Interviewer: How does a small helical protein get a grip on a surface that mixes oily side chains with positively charged ones? That is the problem posed by this site on a cell division protein from Paenibacillaceae.

The target sequence is MITVKTHIEISAPIQVCFDLSRDIEIHTQTVWKHTKEKAIMGITTGLIGSGQTVTFEATHFLVRQRLTSKITDYKEPYIFVDEMQKGAFKSLRHVHEFKQIDGKTLMTDTLNFEAPFGIIGKAVERLILKKYMKKFLEHRNYQLKKLAEEHVKAAREDTNF

The starting minibinder is DDDEEYEELEALIEEAARKAGASPELVYRAKELLRRFFFDEDFDFFEDIEEFLEILERIARAQ

Predicted structure:
């Protein structure tokens, strides 16, 4: 079992961060462009909610892969969990947590997964995949932060005639 | 932390390469790609990942 945990502070309301994190179109905008990720089945646009599924098709490690995730736990706007139903990993569980702190949102991502194996040994594969997934989450979360903060700025300008 | 994980992985690669009798050039290239993977923000997975995985596979097979 490999665990990656990341934190990022976002200057936006908790509901904005929560909704952007479960917006399928935002997801495909915020991941690495070289993955060419797209939603192909399930909820392919808009907000995904409790019990719903999405299948993404993306390129990772030069392999075009499909991953089907289901929202298995959901308490708006504080937490949602997606769990892989079908994909390249043995298991994959992603916990998204949101806490409002001093007018900002602390977004915490915890990713638990087991690799499929093992052309290069468990220890080496574990460390490579751990670093890869950490870099992936940090990039996606930084892009989401930018979008969330731009959203708040645009909304304030619209209300100040 | 990244420094500890990098050093652990580097040591594992060096030990595996020593057991396999891997050439110094192969070991150097594996370590260079590993360092870039951990510390370069602009590491190009598309261009470099095939070479990196191939080197790791060669080292693993020699086990």
């Amino acid at each position: 079992m490999i665990t990656v945990k990341t934190h990022i502070e976002i200057s936006a309301p908790i509901q904005v961060c929560f909704d952007l994190s479960r917006d399928i179109e935002i997801h495909t905008q915020t991941v690495w462009k070289h993955t060419k990720e797209k939603a192909i089945m399930g909820i392919t646009t808009g907000l995904i909610g409790s019990g719903q599924t999405v299948t993404f098709e993306a390129t990772h490690f030069l392999v075009r892969q499909r991953l089907t995730s289901k929202i298995t736990d959901y308490k708006e706007p504080y937490i949602f969990v997606d769990e892989m139903q079908k994909g390249a990993f043995k298991s994959l569980r992603h916990v998204h947590e949101f806490k409002q702190i001093d007018g900002k949102t602390l977004m915490t991502d915890t990713l638990n997964f087991e690799a499929p194996f093992g052309i290069i040994g468990k220890a080496v594969e574990r460390l490579i995949l751990k670093k890869y997934m950490k870099k992936f989450l940090e990039h996606r979360n930084y892009q989401l932060k930018k979008l969330a903060e731009e959203h708040v700025k645009a909304a304030r300008e619209d209300t100040n005639f | 932390d990244d420094d500890e994980e990098y050093e652990e992985l580097e040591a594992l690669i060096e030990e595996a390469a020593r057991k396999a009798g891997a050439s110094p050039e192969l070991v150097y290239r594996a370590k260079e790609l590993l360092r870039r993977f951990f510390f370069d923000e602009d590491f190009d997975f598309f261009e470099d990942i095939e070479e990196f995985l191939e080197i790791l596979e060669r080292i693993a097979r020699a086990q």

Designer: Nonpolar groups gain from being shielded from water, while charged ones resist burial without a partner, so a binder has to accommodate both. Every structure here, and every gain, loss or tie, is a computational estimate rather than a measurement. Each mutant is compared with the reference, the best design so far. Initially that is the starting binder, which the predictions cannot place reliably on the target.

Interviewer: Take F38M in the binder's second helix, with F43W in the following loop. Does the mutant retain, exceed or fall short of the reference's predicted binding?

Designer: It falls short. One aromatic ring becomes a flexible chain and another grows larger. Neither design has a dependable pose, so contacts cannot explain the loss, and neither edit can be blamed alone.

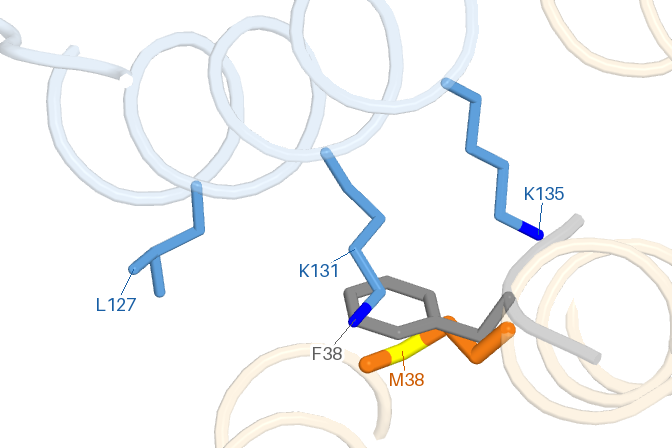
F38M near target Leu127, Lys131 and Lys135, with the old side chain gray, the new one orange and target residues blue. Each close-up shows one of several predicted models, with close polar atoms joined by dashes; a bond that most other predictions lack is treated as absent in the text.

Interviewer: Is modelled binding worse or better with E50D, in the third helix?

Designer: Neither. The edit keeps the negative charge on a shorter side chain. Asp50 rests against target Leu62, but the reference is too uncertainly placed for a comparison of contacts. We keep Glu50.

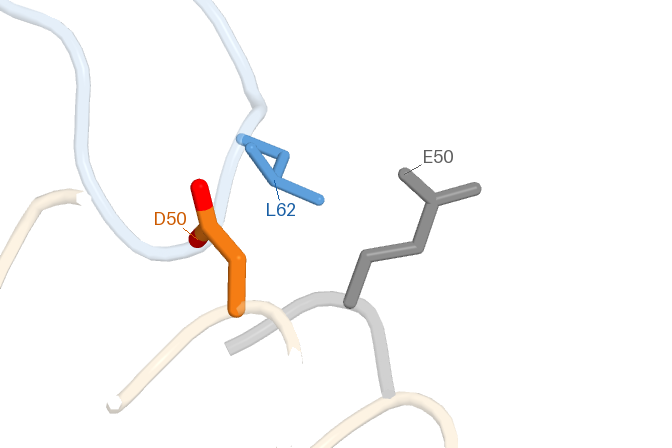
E50D beside target Leu62.

Interviewer: What is the expected affinity change for F38L together with F45L, in the loop before the third helix?

Designer: A decrease. Leucine keeps both positions nonpolar but gives up their flat rings. That may matter at either one, though with no trustworthy pose before or after, the cause stays open.

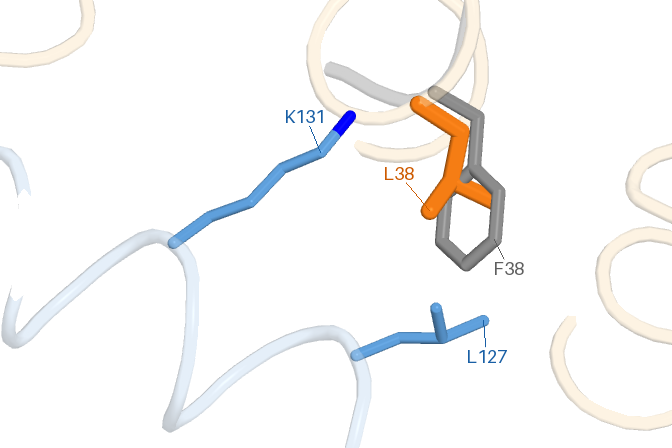
F38L near target Leu127 and Lys131, with the old binder laid onto the new pose.

Interviewer: How does E8R, in the first helix, combined with F45A measure up to the reference?

Designer: It is predicted to retain its binding. Reversing a charge and cutting a ring back to a methyl group are substantial edits, but the placement remains uncertain, so the tie says little about either position. Neither edit is kept.

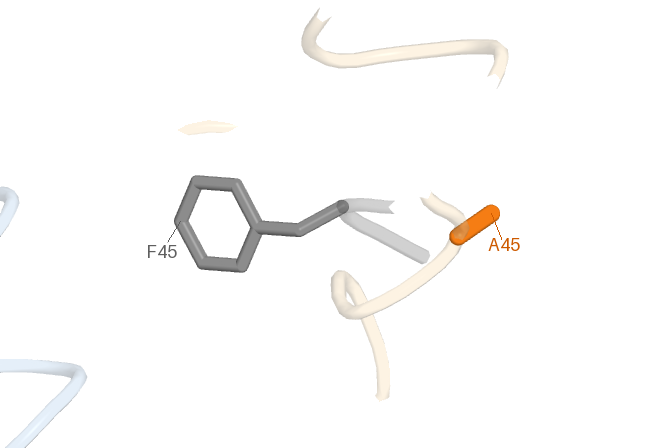
F45A, with the old binder laid onto the new pose and no target residue close enough to draw.

Interviewer: Does F38D alone make predicted binding worse or better?

Designer: Worse. A small charged group replaces a large hydrophobic one, again without a reliable pose. All the mutants that replace binder Phe38 have lost ground, and this one isolates the position. I infer that the ring is useful, whether for binding or for the binder's own fold.

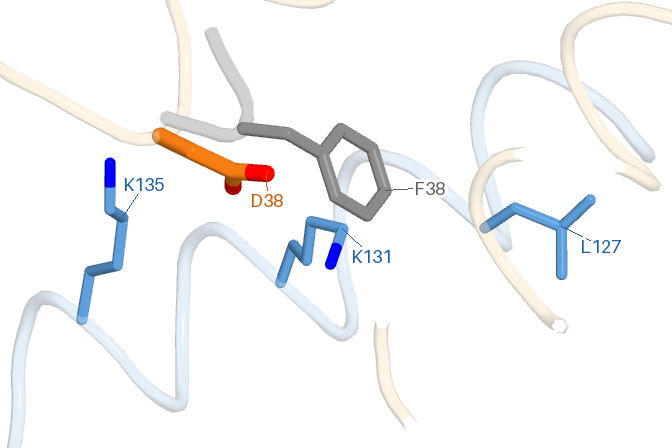
F38D near target Leu127, Lys131 and Lys135.

Interviewer: What should we expect for affinity from A60Y, near the end of the third helix?

Designer: A predicted increase. The alanine design has no settled position on the target, whereas Tyr60 lies against target Ile120 and Val124. A broad ring can cover these branched nonpolar side chains as a methyl group cannot, which plausibly helps anchor the helix. This mutant becomes the reference.

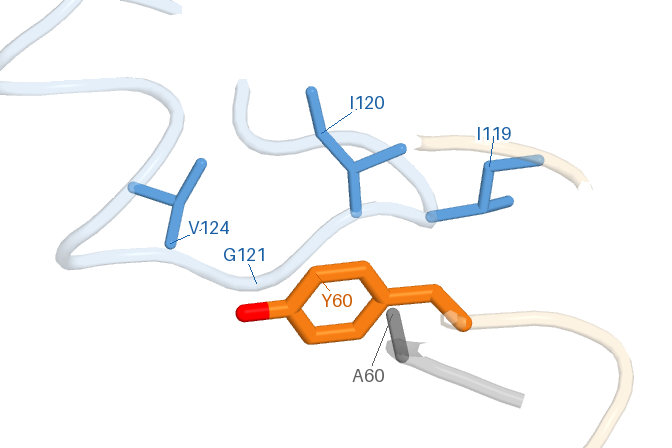
A60Y with target Ile119, Ile120, Gly121 and Val124.

Interviewer: Does I49V, earlier in that helix, retain, exceed or fall short of the new reference?

Designer: It retains the modelled binding. Binder Ile49 only grazes target Phe61, and the shorter valine has no consistent contact with the target. Apparently there is little to lose by trimming it. Ile49 stays.

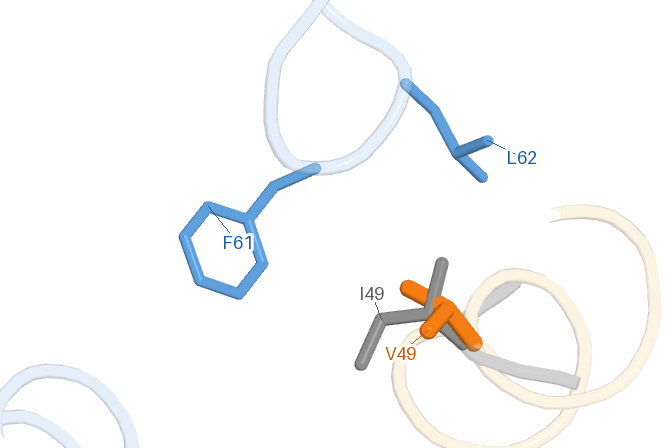
I49V near target Phe61 and Leu62.

Interviewer: Is computed binding worse or better with E8K?

Designer: Neither, it is essentially unchanged. Binder Glu8 and its lysine replacement both lean on target Leu127. Each has a flexible hydrocarbon stem, so the contact may depend on that stem more than on the charge at its tip. We keep the glutamate.

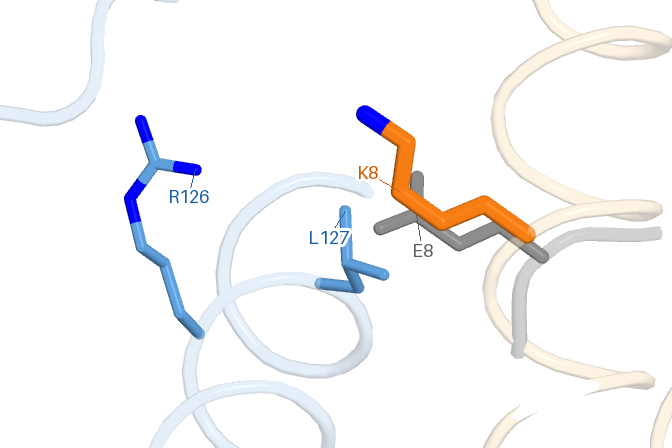
E8K beside target Arg126 and Leu127.

Interviewer: What is the expected affinity change for I49F?

Designer: An increase. Where isoleucine just brushes target Phe61, Phe49 nestles against Phe61, Ile128 and Tyr132. The ring seems to fill a hydrophobic space that neither isoleucine nor valine can span, and it has aromatic neighbours there. I49F joins A60Y in the reference.

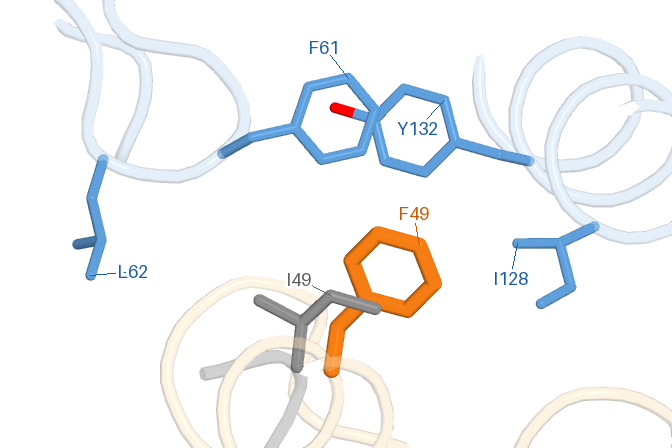
I49F among target Phe61, Leu62, Ile128 and Tyr132.

Interviewer: With F45Y and E50R together, does the mutant match, exceed or fall short of that reference?

Designer: It exceeds it in predicted binding. Binder Tyr45 meets target Trp32, Tyr132 and Lys135, just as Phe45 does, and Arg50 meets target Leu62, just as Glu50 does. One edit adds a hydroxyl, and the other lengthens a side chain and reverses its charge. The unchanged partners don't explain the gain, and neither edit can claim it alone. Both are carried forward.

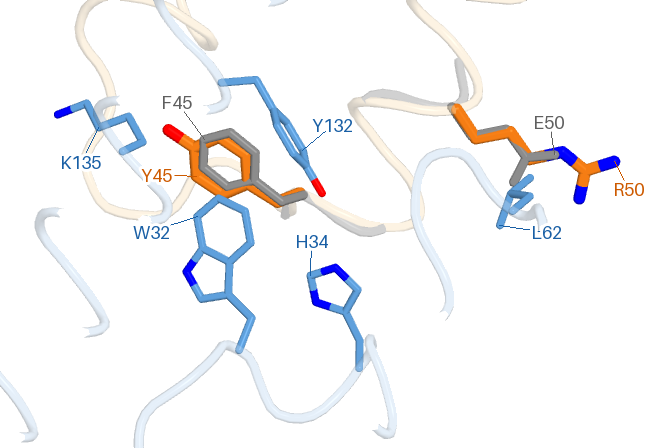
F45Y and E50R with target Trp32, His34, Leu62, Tyr132 and Lys135.

Interviewer: Does R29K, in the second helix, leave modelled binding worse or better?

Designer: Neither. The positive charge is conserved, and neither side chain makes lasting contact with the target. The reference keeps Arg29.

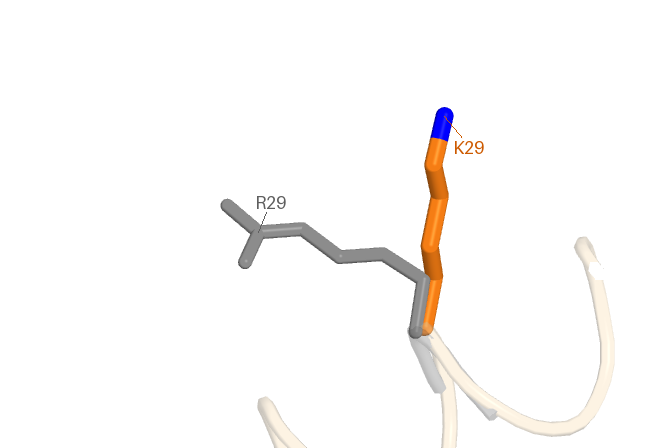
R29K, with no target residue close enough to draw.

Interviewer: What affinity change is expected from E57I, in the third helix?

Designer: A large increase. Binder Glu57 lies against target Ile119, and Ile57 keeps that contact while also reaching Ile120. A carboxylate is a poor partner for these oily side chains, because covering it costs hydration and returns no favorable charge interaction. Isoleucine probably removes that penalty while extending the nonpolar packing next to Tyr60. This is the new reference.

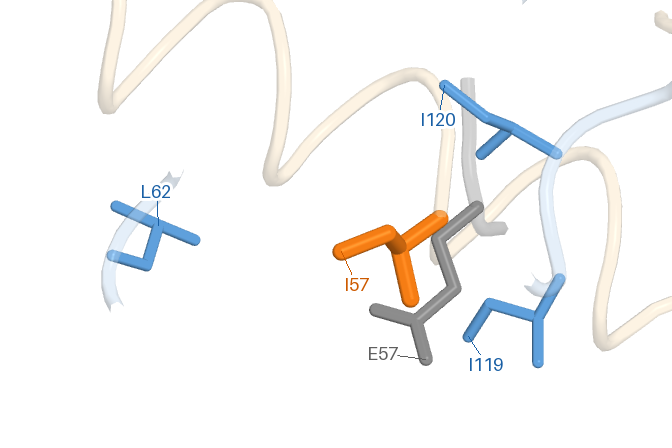
E57I with target Leu62, Ile119 and Ile120.

Interviewer: Back in the first helix, does E8W retain, exceed or fall short of the reference's computed binding?

Designer: It falls short. Binder Trp8 touches target Leu127, as the glutamate does, and finds no further partner, so the contacts offer no clear cause. Since lysine is tolerated here, and arginine is too in a paired edit, loss of the negative charge is an unlikely explanation. A bulky, rigid ring may suit the spot less well than a flexible chain. Glu8 stays.

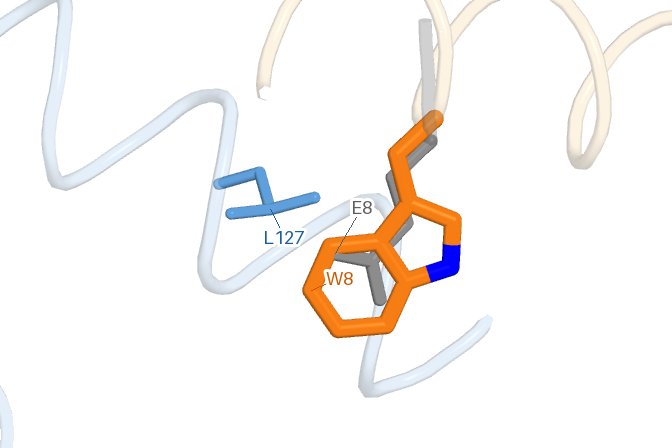
E8W beside target Leu127.

Interviewer: Is predicted binding worse or better with L34A, in the second helix?

Designer: Neither. Leucine and alanine both lack a steady contact with the target, so the edit removes no interface packing. That says little about the binder's own stability, and Leu34 remains.

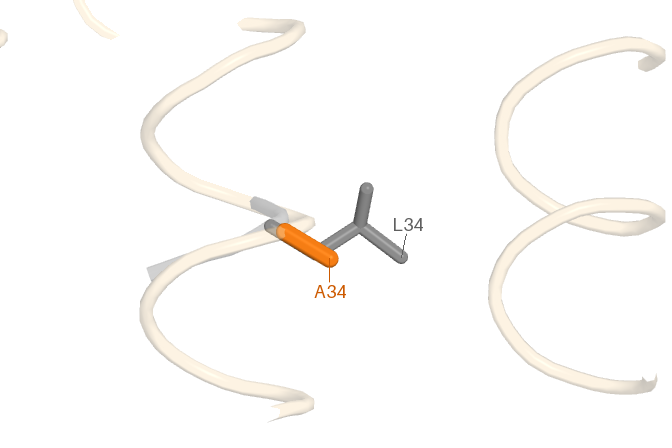
L34A, with no target residue near enough to be shown.

Interviewer: And the expected affinity change for R35Y, next door?

Designer: None to speak of. Neither arginine nor tyrosine engages the target consistently, so the added ring has nothing there to cover. Elsewhere, binder Tyr60 loses its contact with target Val124, without an evident cost. The edit is not kept.

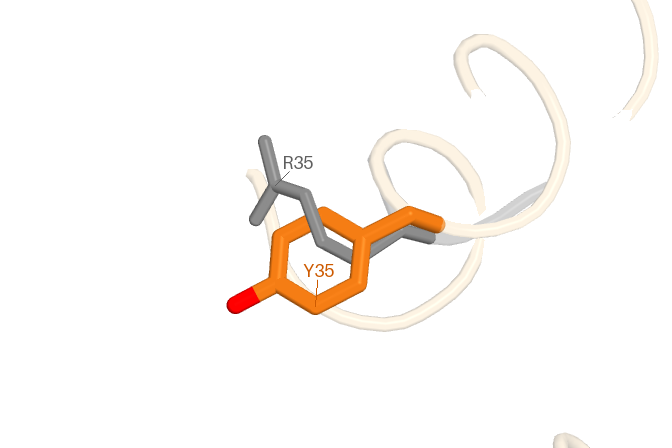
R35Y, with no target residue within drawing range.

Interviewer: Where does D1S, at the binder's amino terminus, stand against the reference?

Designer: It retains the predicted binding. The edit removes a negative charge from a position with no stable target contact in either form. Binder Leu53 slips from target Leu62, and Tyr60 from Val124, but these distant shifts leave the outcome about level. We keep Asp1.

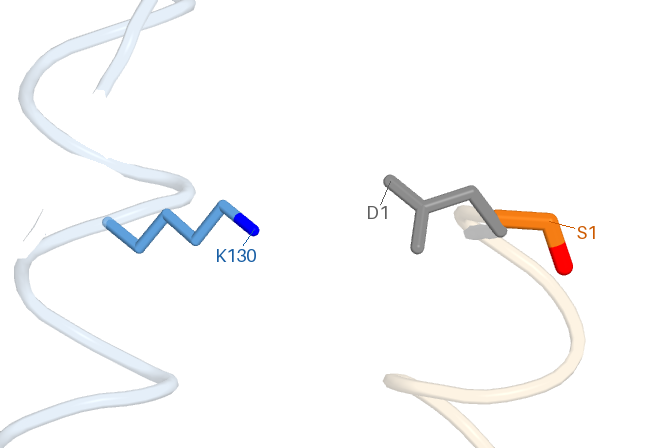
D1S near target Lys130.

Interviewer: Does E41D, in the loop after the second helix, make modelled binding worse or better?

Designer: Neither. Both acidic side chains go without a regular partner on the target. The contact between binder Leu53 and target Leu62 drops out again, which suggests that it is marginal. The reference is unchanged.

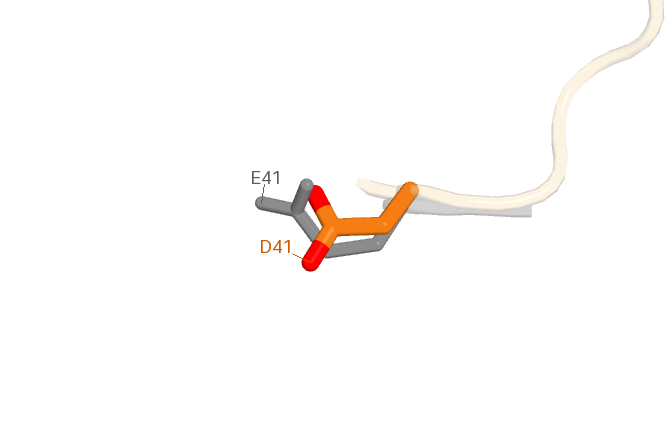
E41D, with no target residue close enough to appear.

Interviewer: What affinity change is expected for D3R in the first helix with L56I in the third?

Designer: No appreciable one. Binder position 3 has no steady hold on the target with either charge. At position 56, isoleucine sits against target Ile120 as leucine does, so the same nonpolar bulk, branched differently, appears to serve. That reading comes from the pair, and neither edit is adopted.

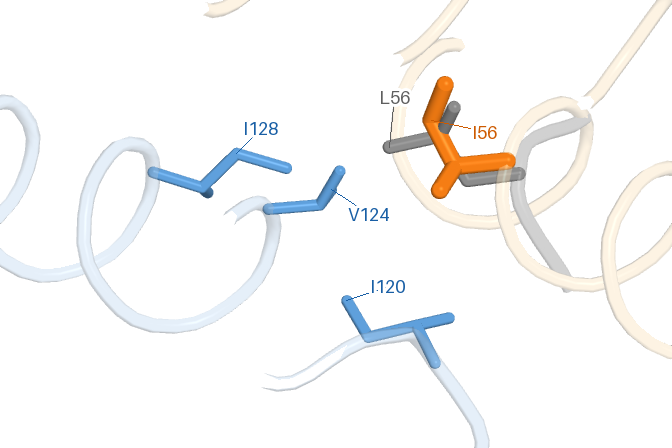
L56I with target Ile120, Val124 and Ile128.

Interviewer: Consider E47P and R61Y, at opposite ends of the third helix. Does this mutant retain, exceed or fall short of the reference?

Designer: Its predicted binding falls short. Binder position 47 has no persistent target contact before or after. Arg61 skims target Ile119, and Tyr61 loses even that, while binder Tyr45 gains a contact with target His34. Proline restricts the backbone and could shift the start of the helix, but the loss cannot be assigned to either edit. Both are dropped.

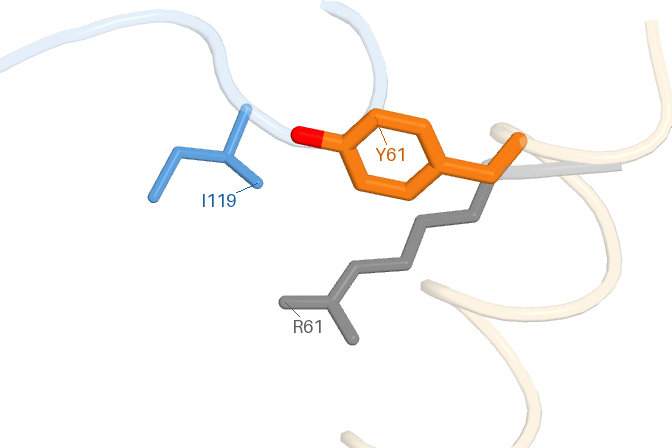
R61Y near target Ile119.

Interviewer: Which design comes out best overall?

Designer: The one carrying F45Y, I49F, E50R, E57I and A60Y. Its predicted binding is far better than that of the start, and its interface is now modelled with confidence.

Its sequence is DDDEEYEELEALIEEAARKAGASPELVYRAKELLRRFFFDEDFDYFEDFREFLEILIRIYRAQ

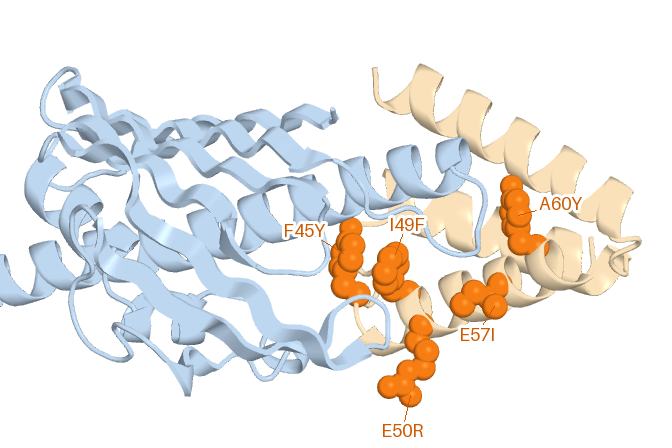
The whole final complex, with the target pale blue, the binder pale orange and the side chains that differ from the start as orange spheres.

Interviewer: So what does this target want from a binder?

Designer: The predictions chiefly favor a continuous hydrophobic face along the binder's third helix. At one end, that means a branched nonpolar residue at position 57 against target Ile119 and Ile120, and an aromatic ring at 60 over Ile120, Gly121 and Val124. Toward the other end, it means a ring at 49 that reaches target Phe61, Ile128 and Tyr132. Between them, binder Phe52 covers target Ile128, Leu53 covers Phe61 and Leu62, and Leu56 covers Ile120.

Aromatic residues extend that face in the model. Binder Phe37 meets target Ile128, Lys131 and Tyr132, and Phe46 meets His34. Binder Phe38 lies against target Lys131, whose hydrocarbon stem can pack on a ring, which may be why replacing it fares poorly. Binder Tyr45, by target Trp32, Tyr132 and Lys135, and Arg50, by Leu62, are favored as a pair.

The first helix supplies both kinds of chemistry. Binder Leu9 and Leu12 together cover target Ala123, Val124, Leu127 and Ile128, while Asp2 and Glu5 form salt bridges with target Lys131 and Lys130, respectively. No mutant changes those binder positions, so their roles rest on the modelled structure alone.

The predictions disfavor replacing binder Phe38, leaving a carboxylate at 57, putting tryptophan at 8, or combining proline at 47 with tyrosine at 61. Edits away from the interface mostly make little difference. The favored pattern is hydrophobic bulk where it reaches more of the target's nonpolar surface, with acidic side chains at the rim where they can meet its lysines.